Nanobody recognition of a putative monooxygenase

The target was a putative monooxygenase, possibly one domain of it: MTYLLQVDFKMNGPFGDEMAEAFTDLAKSINEEDGFMWKVWTENPETNEAGGIYMFETKETAEKYLNMHSKRLSGFGVTDLNAKIFAINSKLTAINKGPIN

The starting nanobody, numbered sequentially rather than by an antibody scheme, was: EVQLVESGGGVVQPGGSLRLSCAASGFTSIPLFMYWYRQAAGIERELIASITIIMVTNYVDSVKGRFTISRDNSENTMYLQMNSLRAEDTGLYYCTARYIKFSSEGSTSTDYWGQGTLVTVSS

Structure prediction before any mutation:
Amino acid sequence: MTYLLQVDFKMNGPFGDEMAEAFTDLAKSINEEDGFMWKVWTENPETNEAGGIYMFETKETAEKYLNMHSKRLSGFGVTDLNAKIFAINSKLTAINKGPIN
Amino acid sequence: EVQLVESGGGVVQPGGSLRLSCAASGFTSIPLFMYWYRQAAGIERELIASITIIMVTNYVDSVKGRFTISRDNSENTMYLQMNSLRAEDTGLYYCTARYIKFSSEGSTSTDYWGQGTLVTVSS
């Protein structure tokens, strides 16, 4: 059963192409994490927020990643991390063709 | 070749201002952390200001309100604006860049140092 991790936090920048340049190495490293399936990087420069939506193969791998990554984000200066882990309702998600596999 | 080059040091009267720059070259990525240190004669090097890749800053109490650190990632340059300078601010100012390599085995960090730029505050 796949699990979704959603994360957001306040960040004054960088956004857009600067975000991509700054975090390319981090993005590549996430591909190596246990149980990782995919991530959407999210940003809103109007509200000064950034984050991500991640899919993991199991709840355990999502929880392991969140524990490590929250500490890493704290080291970057993030103080207001909002993070939640959800199971996927597969039947409803399939109706809307969500990428659950 | 990786290099950090400080500039902007000089002689200034008490109450004056200076702006230091630290230009980074030879790097393939943007450093996650950058720092300013200073060293007065006969004293150990002191961390005075830091800035993260997401622009979060920290200062030691002795410079708060007087010094401002900033960075321009597109130019790969860090700055230190120093206002209301005092004789005790005299010293050699170093910039440092910390790179972190991410891996599933853990992270490793590498620190690079500049050669320093001299600031003298005298009447």

Every structure and outcome here reflects a computed view of the interface, not a laboratory measurement.

When the binder carried Phe33 to Tyr, its predicted affinity held steady. In CDR1, the phenylalanine had rested against the target's Gly75 and Phe76. Tyrosine stayed against Gly75 and formed a hydrogen bond to its backbone, but lost Phe76, so a polar gain may have offset a nonpolar loss. The starting sequence remained the reference, the best design so far and the basis for the next.

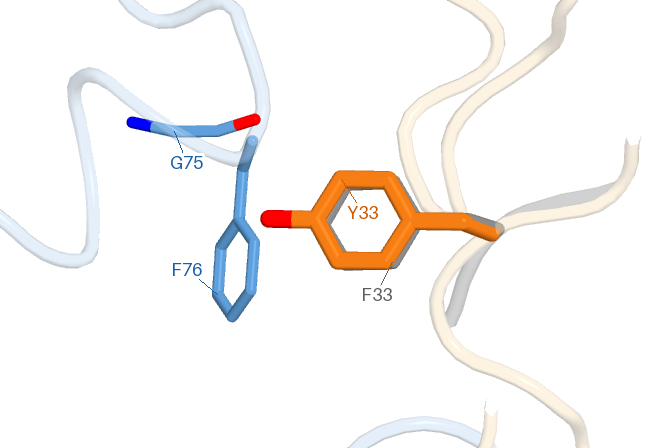
Phe33 to Tyr, with the old side chain in gray, the new one in orange, and the target's Gly75 and Phe76 in blue. The close-ups each come from a single predicted structure, whose polar contacts are dashed; only those that persist from model to model count as bonds in the text.

With Ile54 to Val in place, predicted binding was weaker than for the reference. This CDR2 isoleucine had touched the target's hydrophobic Met11 and Phe76. Valine is one carbon smaller and may have filled the space less well, but the variant could not be placed reliably enough to tell. Isoleucine was kept.

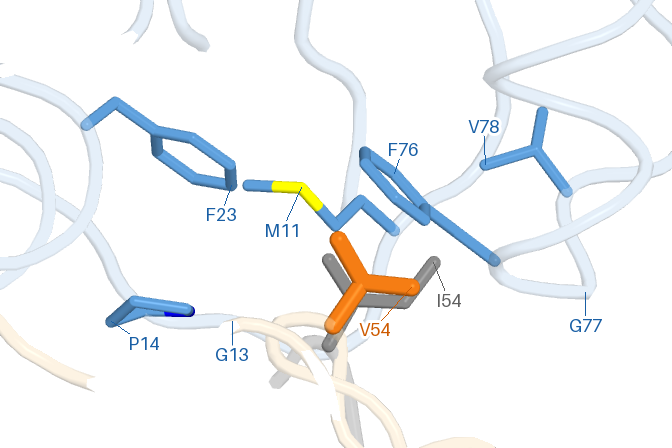
Ile54 to Val, with target residues including Met11, Phe23 and Phe76.

Ile30 to Leu left modelled binding level with the reference. In CDR1, isoleucine had met the target's Glu21 and Ala22, whereas leucine met only Ala22. Elsewhere, the binder's Asn73 gained contact with the target's Glu18. The position seemed tolerant of a change in branching, and the replacement was not adopted.

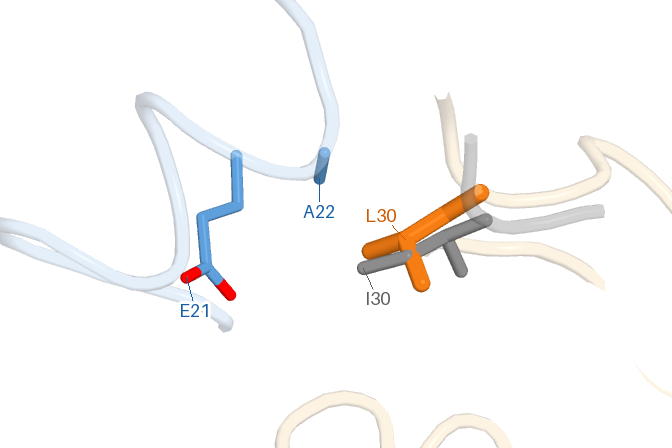
Ile30 to Leu beside the target's Glu21 and Ala22.

Relative to the reference, Ile54 to His with Val56 to Tyr made a poorer predicted binder. The original CDR2 residues had lain against the target, Ile54 at Met11 and Phe76, and Val56 at Gly77. The variant had no dependable placement. A polar ring at a hydrophobic site, or added bulk near Gly77, could have been responsible, and both replacements were dropped.

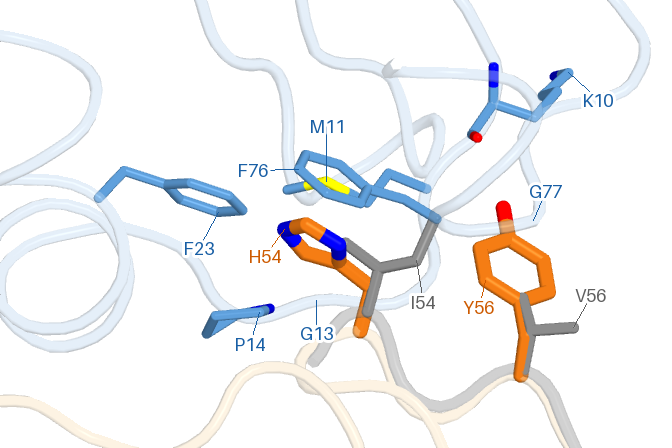
Ile54 to His and Val56 to Tyr, overlaid on the earlier design's pose, near the target's Met11, Phe76 and Gly77.

When the binder carried Ser29 to Thr, its computed affinity was about the same. The CDR1 serine had only grazed the target's Asp25, while threonine settled against it and formed a hydrogen bond. Such a bond competes with water, which may explain why it brought no clear benefit. The reference was unchanged.

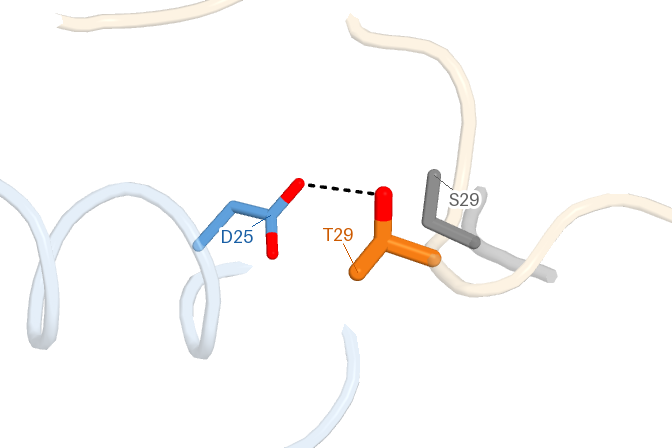
Ser29 to Thr beside the target's Asp25.

With Leu32 to Met and Ile54 to Tyr in place, binding was predicted to be weaker. Leu32 in CDR1 and Ile54 in CDR2 had both leaned on the target's Phe76, with Ile54 also reaching Met11. The new contacts could not be assigned with confidence. Tyrosine may have been too large for the isoleucine's site, although the methionine's part was not isolated. Neither was retained.

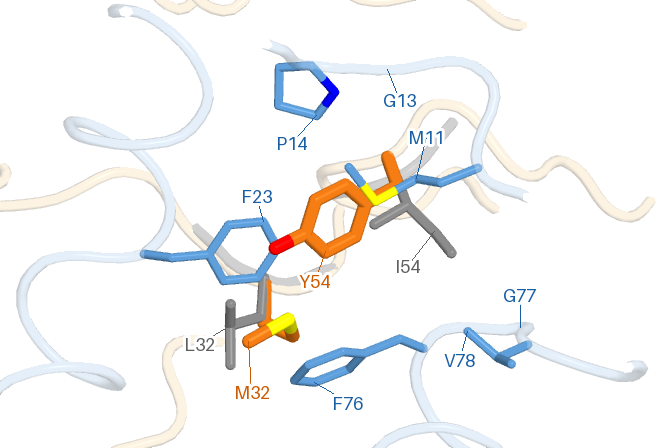
Leu32 to Met and Ile54 to Tyr, overlaid on the earlier design's pose, near the target's Met11, Phe23 and Phe76.

Met55 to Tyr with Ser104 to Pro improved predicted binding over the reference. In CDR2, methionine had made no lasting contact, whereas tyrosine lay against the target's Gly13 and Pro14, a loop surface of a kind that suits a flat ring. In CDR3, proline kept the serine's contact with the target's Glu32 and added Glu33, perhaps also stiffening the binder's loop. Either replacement could have supplied the gain, and this design became the reference.

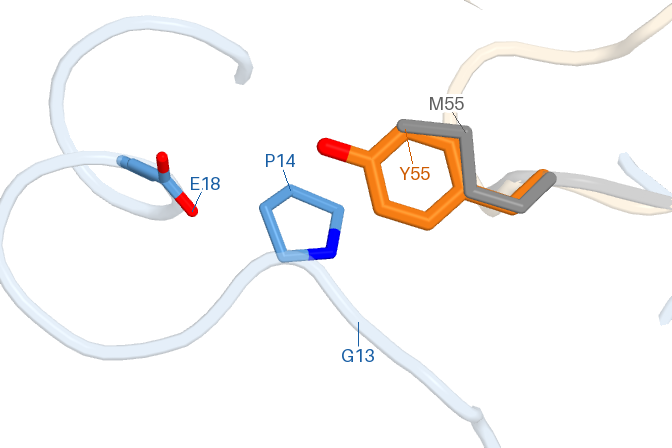
Met55 to Tyr with the target's Gly13, Pro14 and Glu18.

Relative to that reference, Ser29 to Gly with Leu32 to Asp made a better predicted binder. Both CDR1 positions nevertheless withdrew from the target: glycine lost the serine's faint contact with Asp25, and aspartate only brushed Phe76, where leucine had rested. The contacts did not explain the improvement. Both replacements were carried into the new reference.

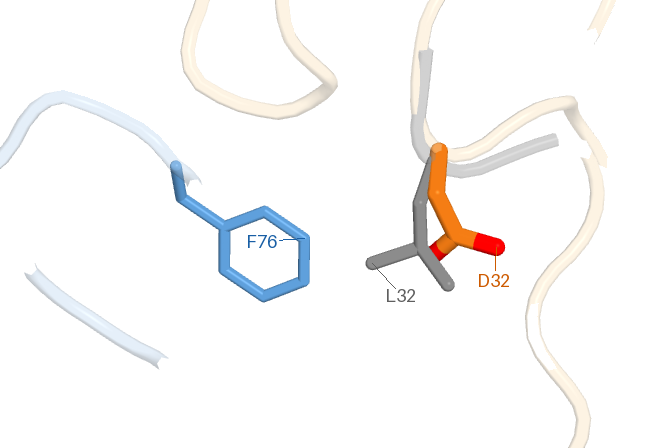
Leu32 to Asp beside the target's Phe76.

When the binder carried Ile30 to Ser and Phe33 to Gln, its predicted affinity fell. Serine still touched the target's Ala22, and glutamine formed a hydrogen bond to the backbone of Gly75, but the ring's packing against Gly75 and Phe76 was gone. Farther away, the binder's Phe102 exchanged the target's Leu26 for Met68, and its Pro104 lost Glu32. The binder's Asp72 also came near the target's similarly charged Glu18. A less hydrophobic CDR1 may have altered how the whole nanobody sat, and the pair was discarded.

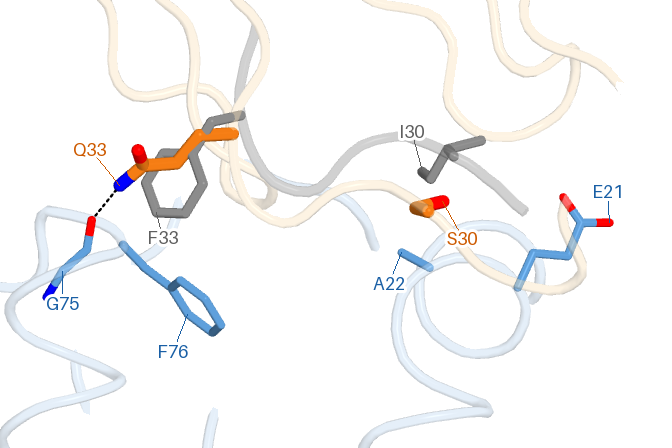
Ile30 to Ser and Phe33 to Gln with the target's Glu21, Ala22, Gly75 and Phe76.

With Thr52 to Phe in place, modelled binding was far weaker than for the reference. This CDR2 threonine had both nestled against the target's Phe76 and formed a hydrogen bond to its backbone. Phenylalanine has no hydroxyl for that bond and probably needed more room than the site offered, although no trustworthy arrangement of the complex emerged. Threonine stayed.

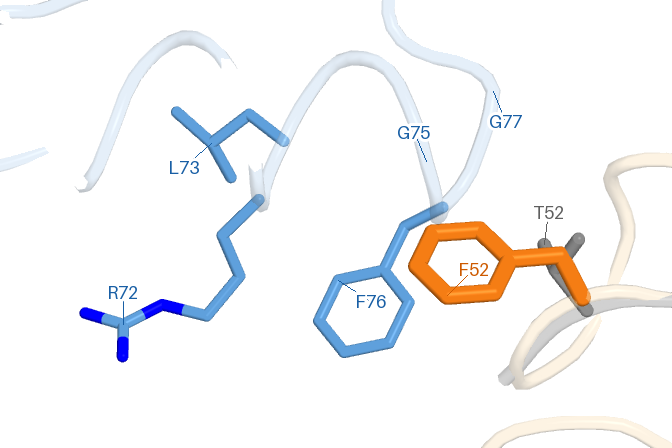
Thr52 to Phe, overlaid on the earlier design's pose, near the target's Gly75, Phe76 and Gly77.

Tyr55 to Val with Pro104 to Tyr made predicted binding deteriorate sharply. Valine scarcely reached the target's Gly13 and Pro14, which the ring had covered. At position 104, tyrosine traded the proline's packing against the target's Glu32 and Glu33 for a hydrogen bond to Glu33 and contact with Lys64 and Met68, while the binder's Phe102 lost the target's Leu26. The new contacts apparently could not repay those surrendered, and the reference stood.

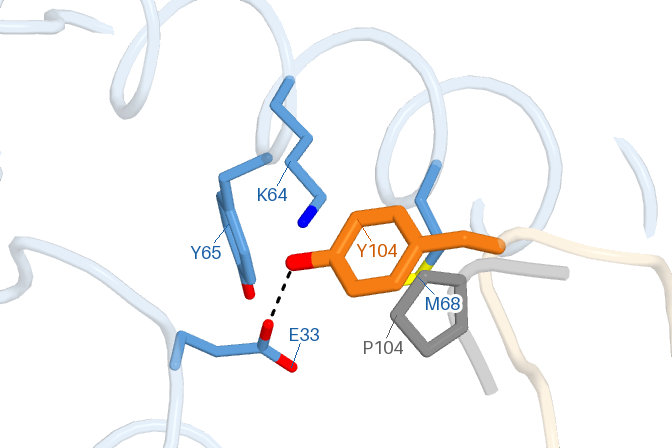
Pro104 to Tyr, with the old binder overlaid on the new pose, near the target's Glu33, Lys64, Tyr65 and Met68.

Relative to the reference, Ser107 to Asp made the nanobody a better predicted binder. The CDR3 serine had had no consistent partner, whereas aspartate formed a salt bridge with the target's Arg72. As this was the only replacement, the pairing of opposite charges was the likely source of the gain. This design became the reference.

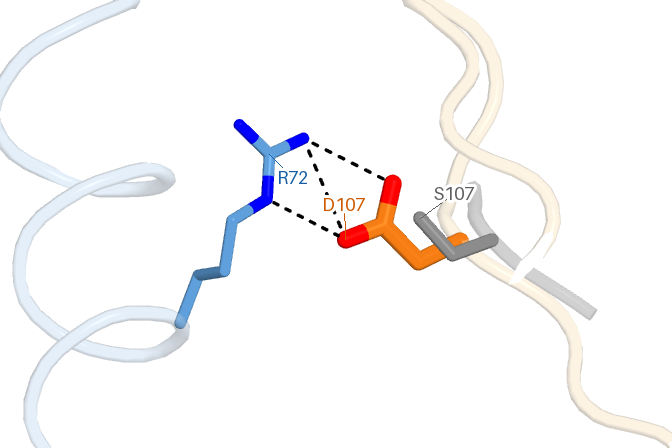
Ser107 to Asp beside the target's Arg72.

When the binder carried Phe102 to Val, its computed affinity fell steeply. The CDR3 ring had spanned Leu26, Arg72 and Phe76 on the target's helices, while valine touched only the target's Ser29. The smaller side chain seemed unable to bridge that surface, and phenylalanine was kept.

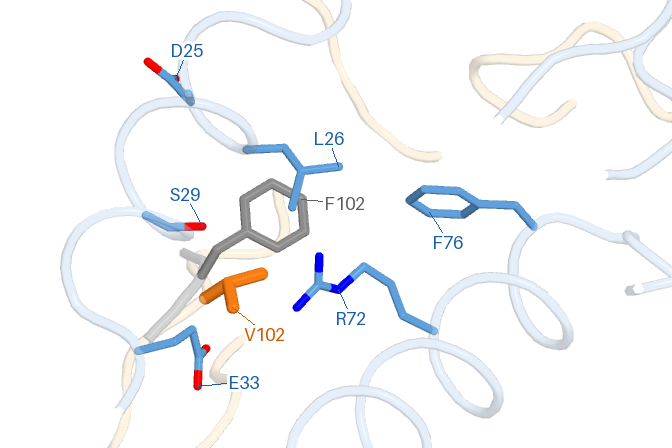
Phe102 to Val, with target residues including Leu26, Ser29, Arg72 and Phe76.

With Ile53 to Arg and Ile54 to Val in place, predicted binding was far weaker. Arginine kept the isoleucine's contacts with the target's Phe23 and Phe76, replaced packing against Ala22 with a backbone hydrogen bond, and formed a salt bridge with Asp25. Valine retained the target's Met11, Phe23 and Phe76 and added Val78. The binder's Tyr55 gained a hydrogen bond to the target's Glu18, but the binder's Phe33 lost Gly75 and Phe76. That loss, or the cost of placing a charge among aromatic rings, may have outweighed the gains. Valine had also fared worse on its own, so arginine could not be assigned all the blame. Neither was adopted.

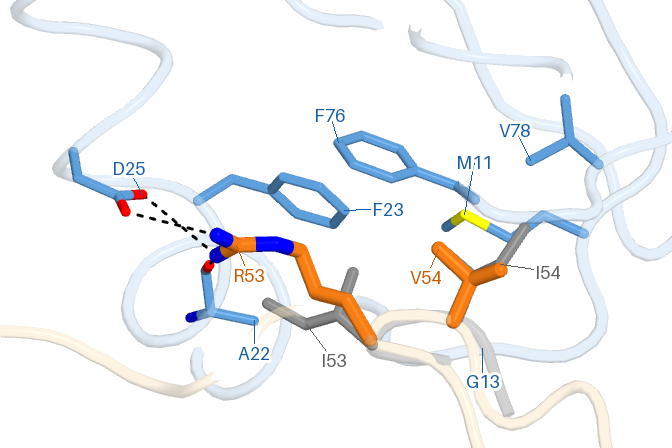
Ile53 to Arg and Ile54 to Val, with target residues including Met11, Ala22, Phe23, Asp25 and Phe76.

Phe102 to Ile with Pro104 to Asn greatly worsened modelled binding. Isoleucine reached the target's Leu26, Ser29 and Arg72 but not Phe76, and asparagine only skimmed Glu32 and Glu33. The binder's Ile54 also lost the target's Phe23. Together with the valine design at position 102, this suggested that hydrophobicity could not substitute for the ring's reach, although removing the proline may have contributed. The reference was retained.

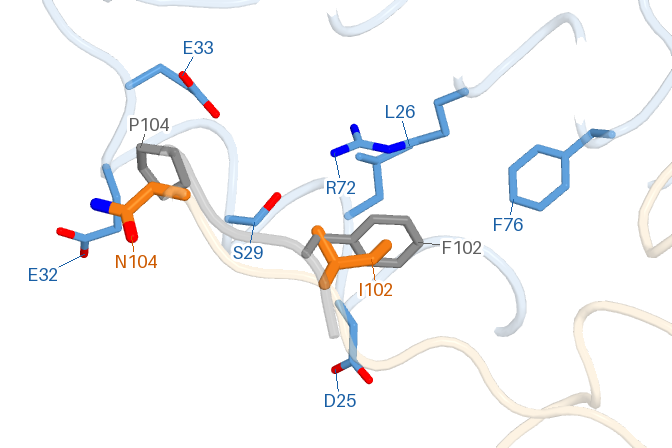
Phe102 to Ile and Pro104 to Asn, with target residues including Leu26, Glu32, Glu33, Arg72 and Phe76.

Relative to the reference, Asp32 to Pro gave an equivalent predicted binder. Proline restored close contact between this CDR1 position and the target's Phe76, which aspartate had hardly reached, and the binder's Tyr99 gained a hydrogen bond to the target's Asp25. Packing from position 32 again appeared to matter little, and aspartate stayed.

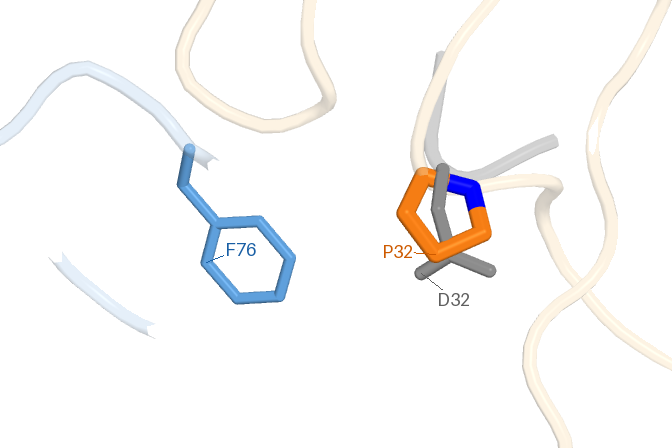
Asp32 to Pro beside the target's Phe76.

The best design overall combined Ser29 to Gly, Leu32 to Asp, Met55 to Tyr, Ser104 to Pro and Ser107 to Asp. It was predicted to bind far better than the start, and its interface was modelled with confidence.

Its sequence was: EVQLVESGGGVVQPGGSLRLSCAASGFTGIPDFMYWYRQAAGIERELIASITIIYVTNYVDSVKGRFTISRDNSENTMYLQMNSLRAEDTGLYYCTARYIKFSPEGDTSTDYWGQGTLVTVSS

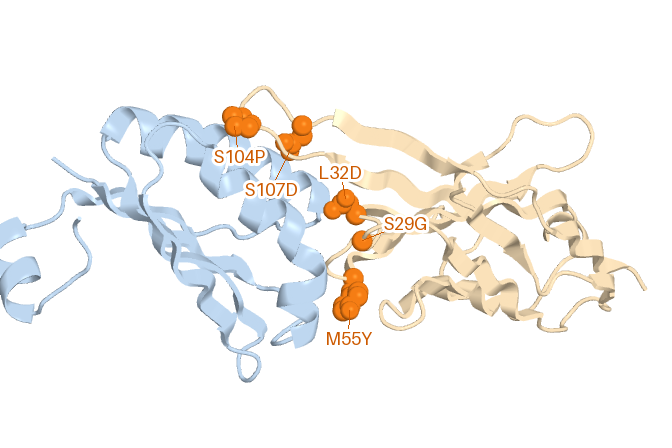
The whole final complex, with the target in pale blue, the binder in pale orange, and the side chains that differ from the start as orange spheres.

The predictions favored a binder that surrounded the target's Phe76 with closely fitting, mostly nonpolar side chains. In CDR2, these were a small hydrogen-bonding Thr52 at the backbone of Phe76, and Ile53 and Ile54 across the target's Met11, Ala22, Phe23 and Phe76, with Val56 against its Gly77. Aromatic rings completed the core, Phe33 over the target's Gly75 and Phe76, and Phe102 across its Leu26, Arg72 and Phe76. Around that core, the favored binder offered Tyr55 to the target's Gly13 and Pro14, Pro104 to its Glu32 and Glu33, and an acidic Asp107 to its Arg72.

The predictions disfavored a bulky ring at binder position 52, a shorter side chain at 54 and an aliphatic one at 102. On the less certain evidence of paired replacements, they also disfavored a charge at 53, rings at 54, and loss of the ring at 33 or 55 or of the proline at 104. Positions 29 and 32 did not need close contact with the target, and added hydrogen bonds brought no predicted advantage when existing packing was lost along the way.